The site on this target, a Streptomyces protein containing a type IV restriction endonuclease Mrr domain, posed a problem of mixed chemistry. Nonpolar side chains on helices and a loop lay close to strands bearing acidic and basic residues, so a binder had to cover greasy surface without stranding the polar groups beside it.

Target sequence: MVDRVSEDALRQIRELADLAAATLKSHGFSLAADEFGGFIVEIDAGDDEAGGVYIKWKSPTAVSSKVTELIRSQELKSPFLAQAAQYSSSMQKALANSLKLSGFLVDLEDDMRPFGVRVISQE

Starting nanobody (VHH): QLQLVESGGGLVQAGGSLRLSCTASGSADSMGWFRQGPGKEREFVAVIDLVIPVIYYVDSVKGRFTISRDNAKNTLYLQMNSLKSEDTAVYYCAASQLISLRSLKYWGKGTRVTVSS

Computed backbone of the complex, before any changes:
């Protein structure tokens, strides 16, 4: 089990998350809510290399319901699944580029968080 | 603690097929397959994420491999068709859970796949 970071480190992580979220809102993105797509802010409070701030894009319910249905029904070769993955990739890039323009250092290479944006720092 | 047990690896001729299984001791938000070939670093193969959600494959396996999941059995599958020698690797099941604002990642021990000509 990975231990949690200190309260001071957690406060710094939350401050970074708040700055990233505010920046994304200023670029015209919204937090995901109800049936609408939007960005999600996740805080990993673990003290390992994977800890920190992660941003990802949640698909609107119309898209997510169809992806979930195709998985449940085992229609795993449907072109819609590839289209949805491309959509998520495009949104990841838009979020990452918006953060970079505002001086954030980001990393996109977390294989277990597909299409996530790890926010490392703000310069 | 989430435990992951892989099975289904073996020796197969090029052009053949194998089906890998991974049974989890509980549910997970994301489950996927990674592989490590001889002298290579571990690389991503495929994932099912139920939060975004998405199914995604590395380009080298698109059209040949199919990832699937049986949530009732907490079991992840990888159907591997049209196998090539470069698919030779130890295949690892991986999963992640979010517990108490922590994203925990778990790995299986791996199952060996050898593709011969």
């Amino acid at each position: 089990m990975v231990d949690r970071v200190s309260e001071d480190a957690l406060r710094q992580i939350r401050e970074l998350a708040d700055l990233a979220a505010a920046t994304l809102k200023s670029h015209g993105f919204s937090l995901a809510a109800d049936e609408f797509g939007g960005f999600i802010v996740e805080i990993d409070a673990g003290d390992d290399e994977a800890g920190g701030v992660y941003i990802k894009w949640k698909s609107p319910t119309a898209v997510s319901s169809k992806v979930t249905e195709l998985i449940r029904s085992q229609e795993l070769k449907s072109p819609f699944l590839a289209q949805a993955a491309q959509y998520s990739s495009s949104m990841q890039k838009a979020l990452a580029n918006s953060l970079k323009l505002s001086g954030f250092l980001v990393d996109l290479e977390d294989d277990m968080r597909p299409f996530g944006v790890r926010v490392i720092s703000q310069e | 603690q989430l435990q992951l047990v892989e099975s289904g690896g073996g020796l197969v001729q090029a052009g053949g097929s194998l089906r890998l299984s991974c049974t989890a001791s509980g549910s997970a938000d994301s489950m996927g397959w990674f592989r490590q070939g001889p002298g290579k670093e571990r690389e991503f193969v495929a994932v099912i994420d139920l939060v975004i959600p998405v199914i995604y494959y590395v380009d080298s396996v698109k059209g040949r491999f199919t990832i699937s999941r049986d949530n009732a059995k907490n079991t992840l599958y990888l159907q591997m068709n049209s196998l090539k020698s470069e698919d030779t690797a130890v295949y690892y099941c991986a999963a992640s859970q979010l517990i108490s604002l922590r994203s925990l990642k778990y790995w299986g021990k791996g199952t060996r796949v050898t593709v011969s000509s």

Numbering is sequential along each chain and follows no antibody scheme. At the start, binder residues 47 to 56 met the target's helices and its P114 and F115, binder F34 lay against target D111 and M112, and binder residues 101 to 105 made largely polar contacts. All structures and outcomes here were computed rather than measured, so effects on binding are at best plausible predictions.

## Round 1: L101N

The binder mutation L101N gave a predicted gain and became the running best. L101 had made a backbone hydrogen bond with target loop residue A45, whereas N101, in a shifted pose, paired with strand residue I43. Binder D49 gained a salt bridge with target K56, and binder K105 lost its bridge with target D110. The benefit may have come from this repositioning more than from the amide side chain.

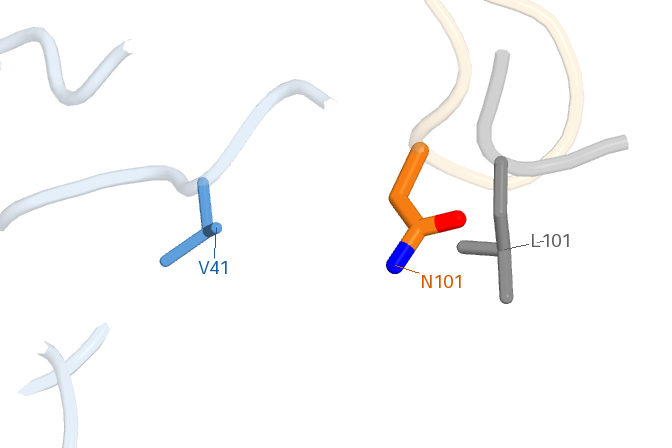
L101N near target V41, with the old binder laid onto the new pose, the old side chain gray, the new one orange and the target blue. In every panel, a dashed line is a polar contact in that particular model; a bond that most other predictions lack is treated as absent in the text.

## Round 2: S96Q

S96Q came out behind in the prediction. Serine had no stable partner, and glutamine reached target M112, but binder F44 left target P114 and binder I52 left target K56 and W57. The added contact apparently did not repay those losses.

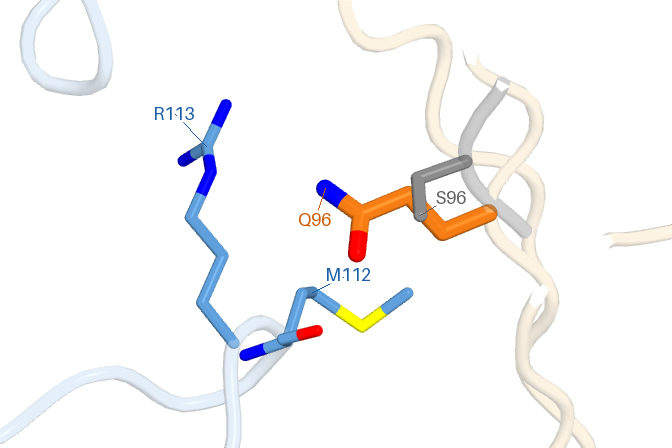
S96Q beside target M112 and R113.

## Round 3: P53D

P53D brought a large predicted loss. Proline had rested against S64 and V67 of a target helix, and aspartate kept only S64. The pose moved, and binder I52 lost its backbone hydrogen bonding to target S59. A carboxylate probably suited this partly nonpolar surface poorly.

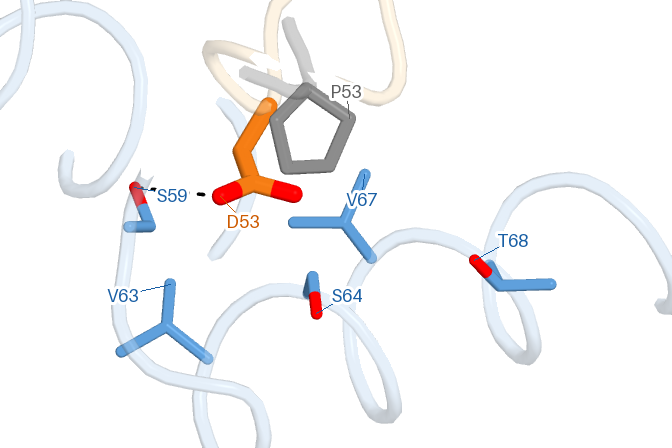
P53D with target S59, S64, V67 and T68.

## Round 4: P53E

With P53E, predicted binding was greatly reduced. Where proline had fitted against target S64 and V67, the glutamate variant could not be placed reliably, leaving no new contacts to interpret.

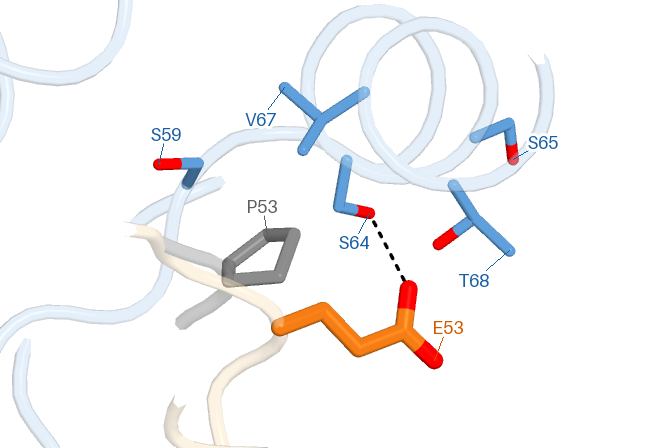
P53E near target S64, V67 and T68.

## Round 5: K105Y

K105Y left predicted binding about unchanged and was not kept. Lysine had touched target A50 and M112 and formed a salt bridge with D44. In a shifted pose, tyrosine lay against target E42, D44 and R113 and bonded to I43 through its backbone, while binder I48 left target I71. The exchanges seemed to cancel.

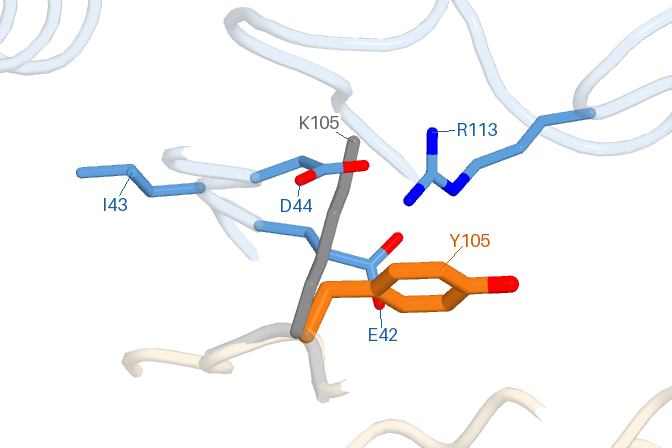
K105Y with target E42, I43, D44 and R113, the old binder laid onto the new pose.

## Round 6: K105W

K105W fell far behind in the prediction. Tryptophan traded lysine's contacts for target R113 alone, and as the pose moved, binder I52 came away from target W57 and K58. Unlike tyrosine, the bulkier ring apparently found little compensation.

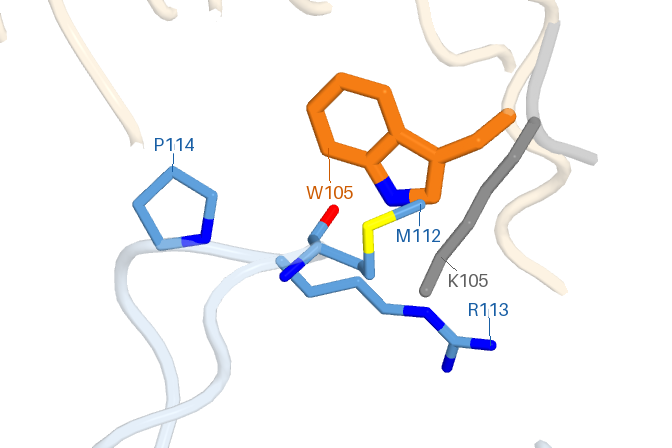
K105W with target M112, R113 and P114, the old binder laid onto the new pose.

## Round 7: D49K

A large predicted loss followed D49K. Aspartate had formed a salt bridge with target K56, so the reversal plausibly turned attraction into repulsion, although the new pose was too uncertain to confirm this.

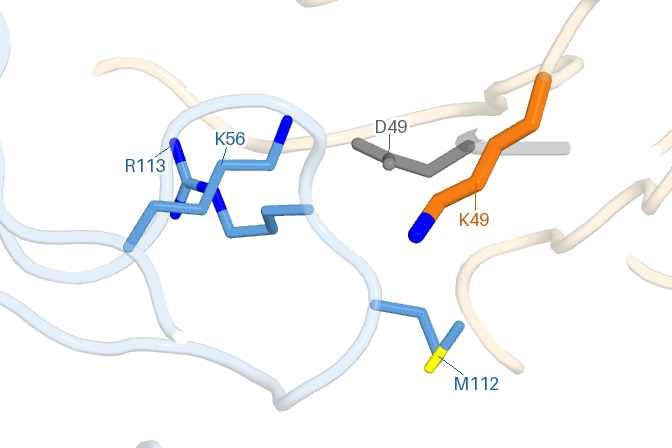
D49K near target K56, M112 and R113.

## Round 8: P53V

P53V reduced predicted binding. Valine still touched target S64 and V67, but binder F44, I48 and I52 lost their packing with target P114, I71 and W57, respectively. Proline's ring restricts the backbone and may have held the loop in a shape that valine could not maintain.

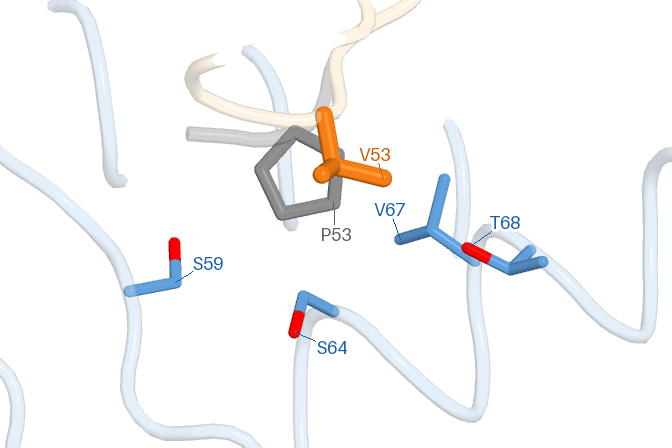
P53V with target S59, S64, V67 and T68.

## Round 9: K105E

Predicted binding dropped sharply with K105E. Lysine had paired with target D44, whereas glutamate made no lasting contact, and the shifted pose drew binder I52 off target W57 and K58. Repulsion from this acidic part of the target was a likely cause.

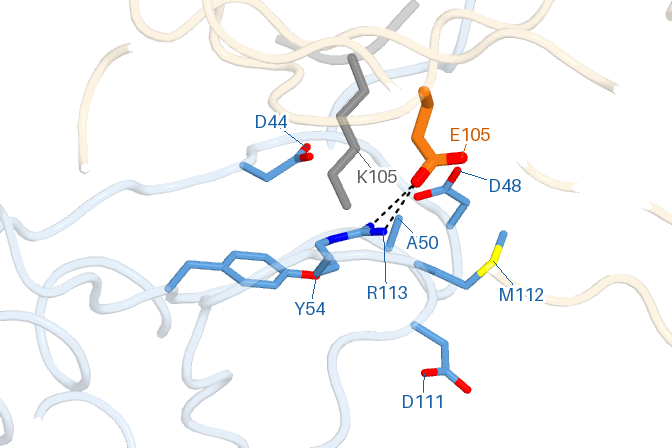
K105E among target D44, D48, D111 and M112.

## Round 10: V47G and V51I

Together, V47G and V51I came out far behind in the prediction. Glycine gave up valine's packing against target P114, while position 51 only grazed target I40 and K58 with either side chain. The pose shifted, and binder I52 lost its packing along target K56 to K58. Removing the side chain at 47 was a plausible cause, but neither mutation was tested alone.

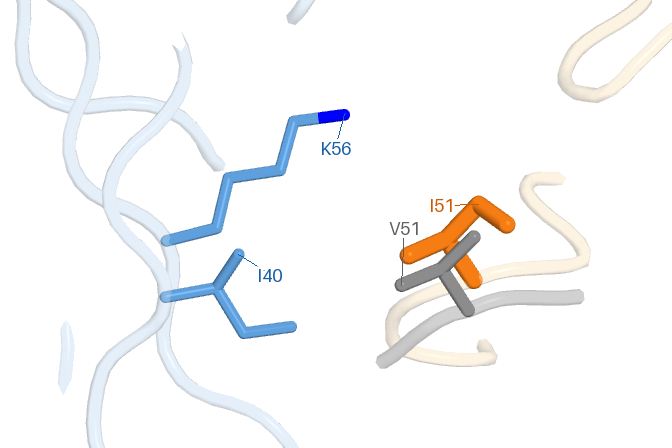
V51I near target I40 and K56.

## Round 11: R102G

R102G produced a predicted loss. It removed a positive charge close to target R14, but glycine only brushed target E42 and I43. Binder N101 also lost its backbone bond to target I43, and binder S103 its packing on target E42. Glycine's flexibility may have cost more than relief from repulsion returned.

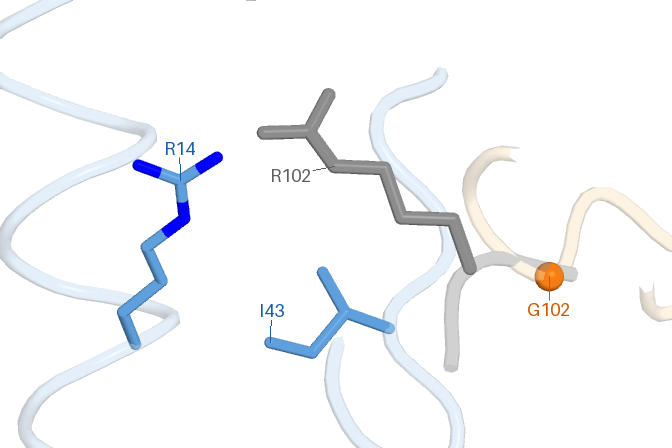
R102G with target R14 and I43.

## Round 12: L50I

L50I trailed the running best in the prediction. Leucine's faint contact with target I71 disappeared, as did the salt bridge from binder D49 to target K56 and some packing by binder I52, despite new contacts at binder 102 and 103. Branching nearer the backbone may have disturbed the neighboring residues.

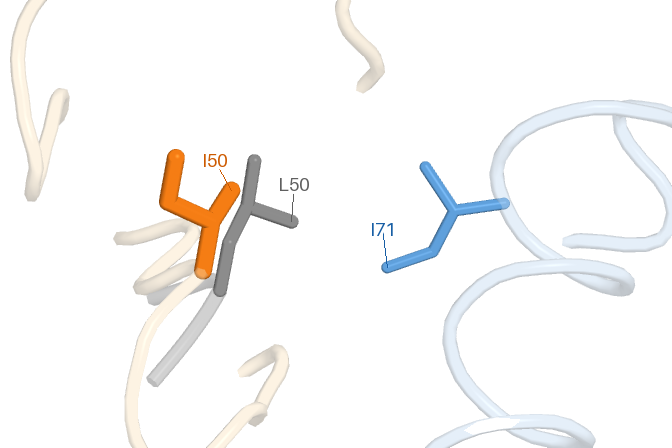
L50I beside target I71.

## Round 13: R102G and Y106F

Combining R102G with Y106F reduced predicted binding. Arginine had sat near target R14 and tyrosine at the edge of target M112, but neither replacement held a contact, and binder I52 left target W57 and K58. The outcome resembled that of R102G alone, with no sign of rescue by phenylalanine.

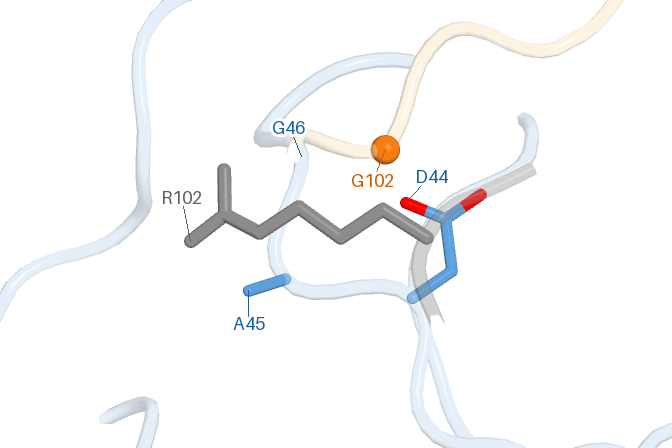
R102G near target D44, A45 and G46, the old binder laid onto the new pose.

## Round 14: I55L

I55L came out ahead in the prediction and joined L101N in the running best. Both isomers packed against target I71, while binder I52 lost target F115 and binder K105 lost its salt bridge with target D44. Leucine may have fitted the helix better, but the contacts did not explain the gain.

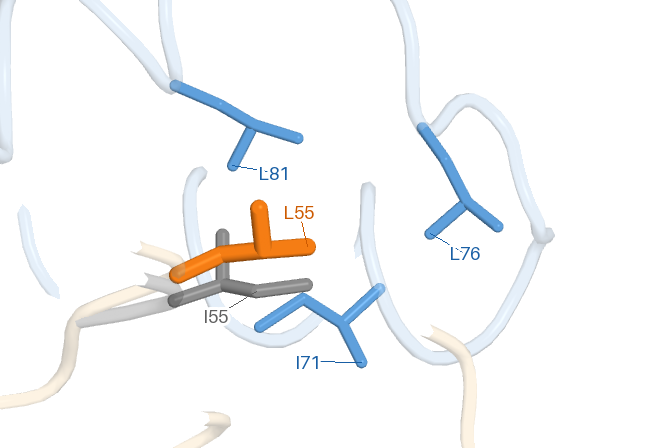
I55L with target I71, L76 and L81.

## Round 15: P53V

On the new running best, P53V caused a large predicted loss. Valine again preserved contact with target S64 and V67. Binder I52 regained target F115 but lost its backbone hydrogen bonding to target S59, again suggesting that proline helped position its neighbors.

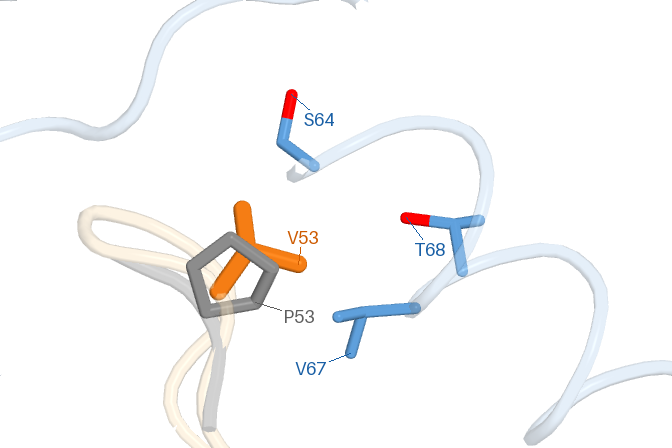
P53V against target S64, V67 and T68.

## Round 16: S96L and L104T

S96L with L104T improved predicted binding, and both were carried forward. Serine had only skimmed target M112, whereas leucine packed against R113, whose long side chain offers nonpolar surface. Position 104 went from no stable contact to a light touch on target R4. Binder S103 gained a hydrogen bond to target E42, and binder K105 a salt bridge with target D48. The credit could not be divided between the mutations.

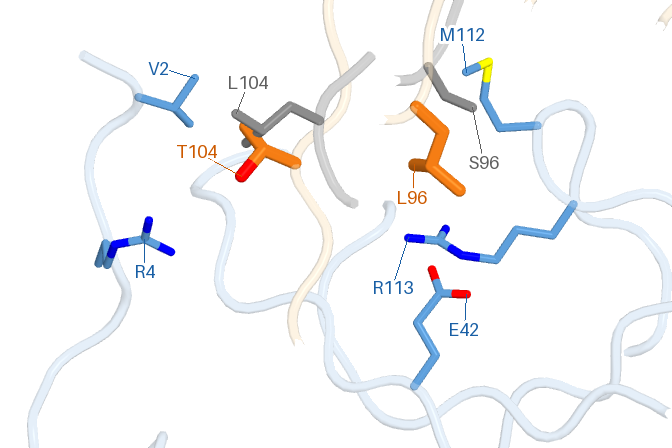
S96L and L104T with target R4, E42, M112 and R113.

## Round 17: I52V and N101L

The pair I52V and N101L greatly reduced predicted binding. Isoleucine had lain along target K56, W57 and K58 with its backbone bonded to S59, and the shorter valine scarcely reached that segment. L101 lacked asparagine's backbone bond to target I43, and binder S103 lost its own bond there. Separate anchors thus loosened together, and either could have been responsible.

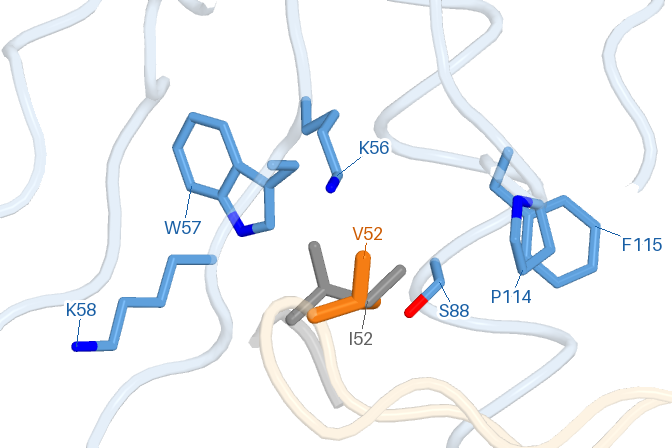
I52V with target K56, W57, K58 and S88.

## Round 18: P53V and L96R

P53V with L96R finished about level in the prediction and was not kept. Valine retained target S64 and V67, while arginine kept the packing on target R113, added M112 and formed a salt bridge with E42, though close to the positive K56 and R113. In the shifted pose, binder S30 and V47 gained target M112, and binder I52 lost its backbone pairing with target S59. Given valine's earlier losses, arginine may have compensated, but it was never tried alone.

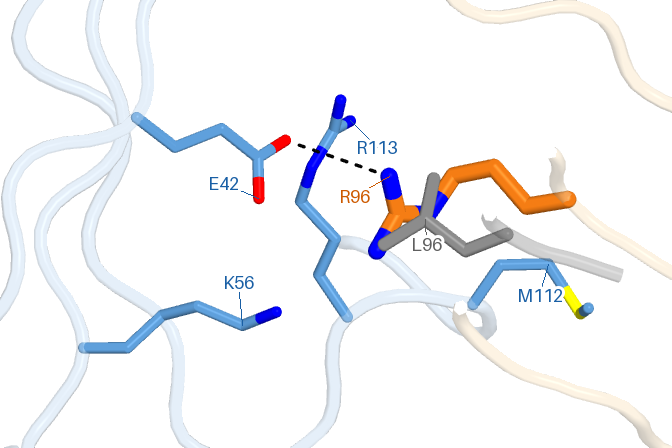
L96R among target E42, K56, M112 and R113.

## Round 19: L55Y and N101I

Predicted binding was essentially unchanged by L55Y and N101I, so the running best stood. Tyrosine kept target I71 and added packing on V67 and a hydrogen bond to T68. Isoleucine touched target L10, I43 and A45, and its backbone bond moved from I43 to A45. As the pose shifted, binder I48 left target I71 and binder I52 lost target W57 and its pairing with S59, which seemingly offset the additions.

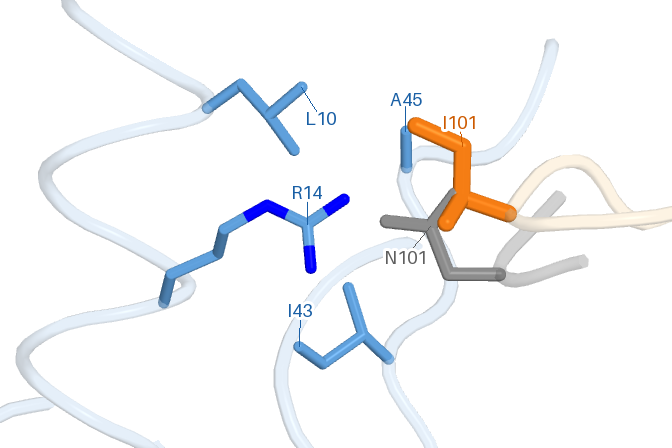
N101I with target L10, R14, I43 and A45, the old binder laid onto the new pose.

## What the predictions favored

The best design came from round 16 and carried I55L, S96L, L101N and L104T. It was far ahead of the start in the prediction, with a confidently modelled interface.

Final sequence: QLQLVESGGGLVQAGGSLRLSCTASGSADSMGWFRQGPGKEREFVAVIDLVIPVLYYVDSVKGRFTISRDNAKNTLYLQMNSLKSEDTAVYYCAALQLISNRSTKYWGKGTRVTVSS

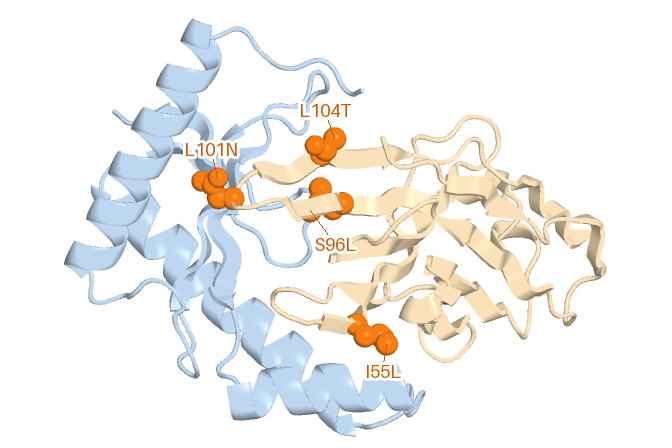
The whole final complex, with the target pale blue, the binder pale orange and the side chains changed from the start as orange spheres.

The predictions favored a nonpolar binder face over the target's helices and its loop around P114. Binder I48 and L55 covered target I71, binder V47, V54 and Y56 covered target P114 and F115, and binder F34 and W107 met target M112. Binder I52 lay along target K56 to K58 and bonded to S59, and many losing variants eroded those contacts. Beside it, proline at 53 beat every single replacement tried.

At the target's strand around I43, the predictions favored backbone pairing by binder N101 and S103, with L96 against target R113 and T104 alongside, the last two tested only together. Lysine suited binder position 105, near target D44 and D48, although tyrosine was tolerated. Aspartate was much preferred to lysine at binder 49, even though its salt bridge was not among the final contacts.

The predictions argued against acids at binder 53 and 105, tryptophan at 105, glutamine at 96, isoleucine at 50 and glycine at 102. Smaller side chains at 47 and 52 also fared badly, though only in paired mutations. Overall, they favored a binder that kept its nonpolar cover while preserving backbone hydrogen bonds to target I43 and S59.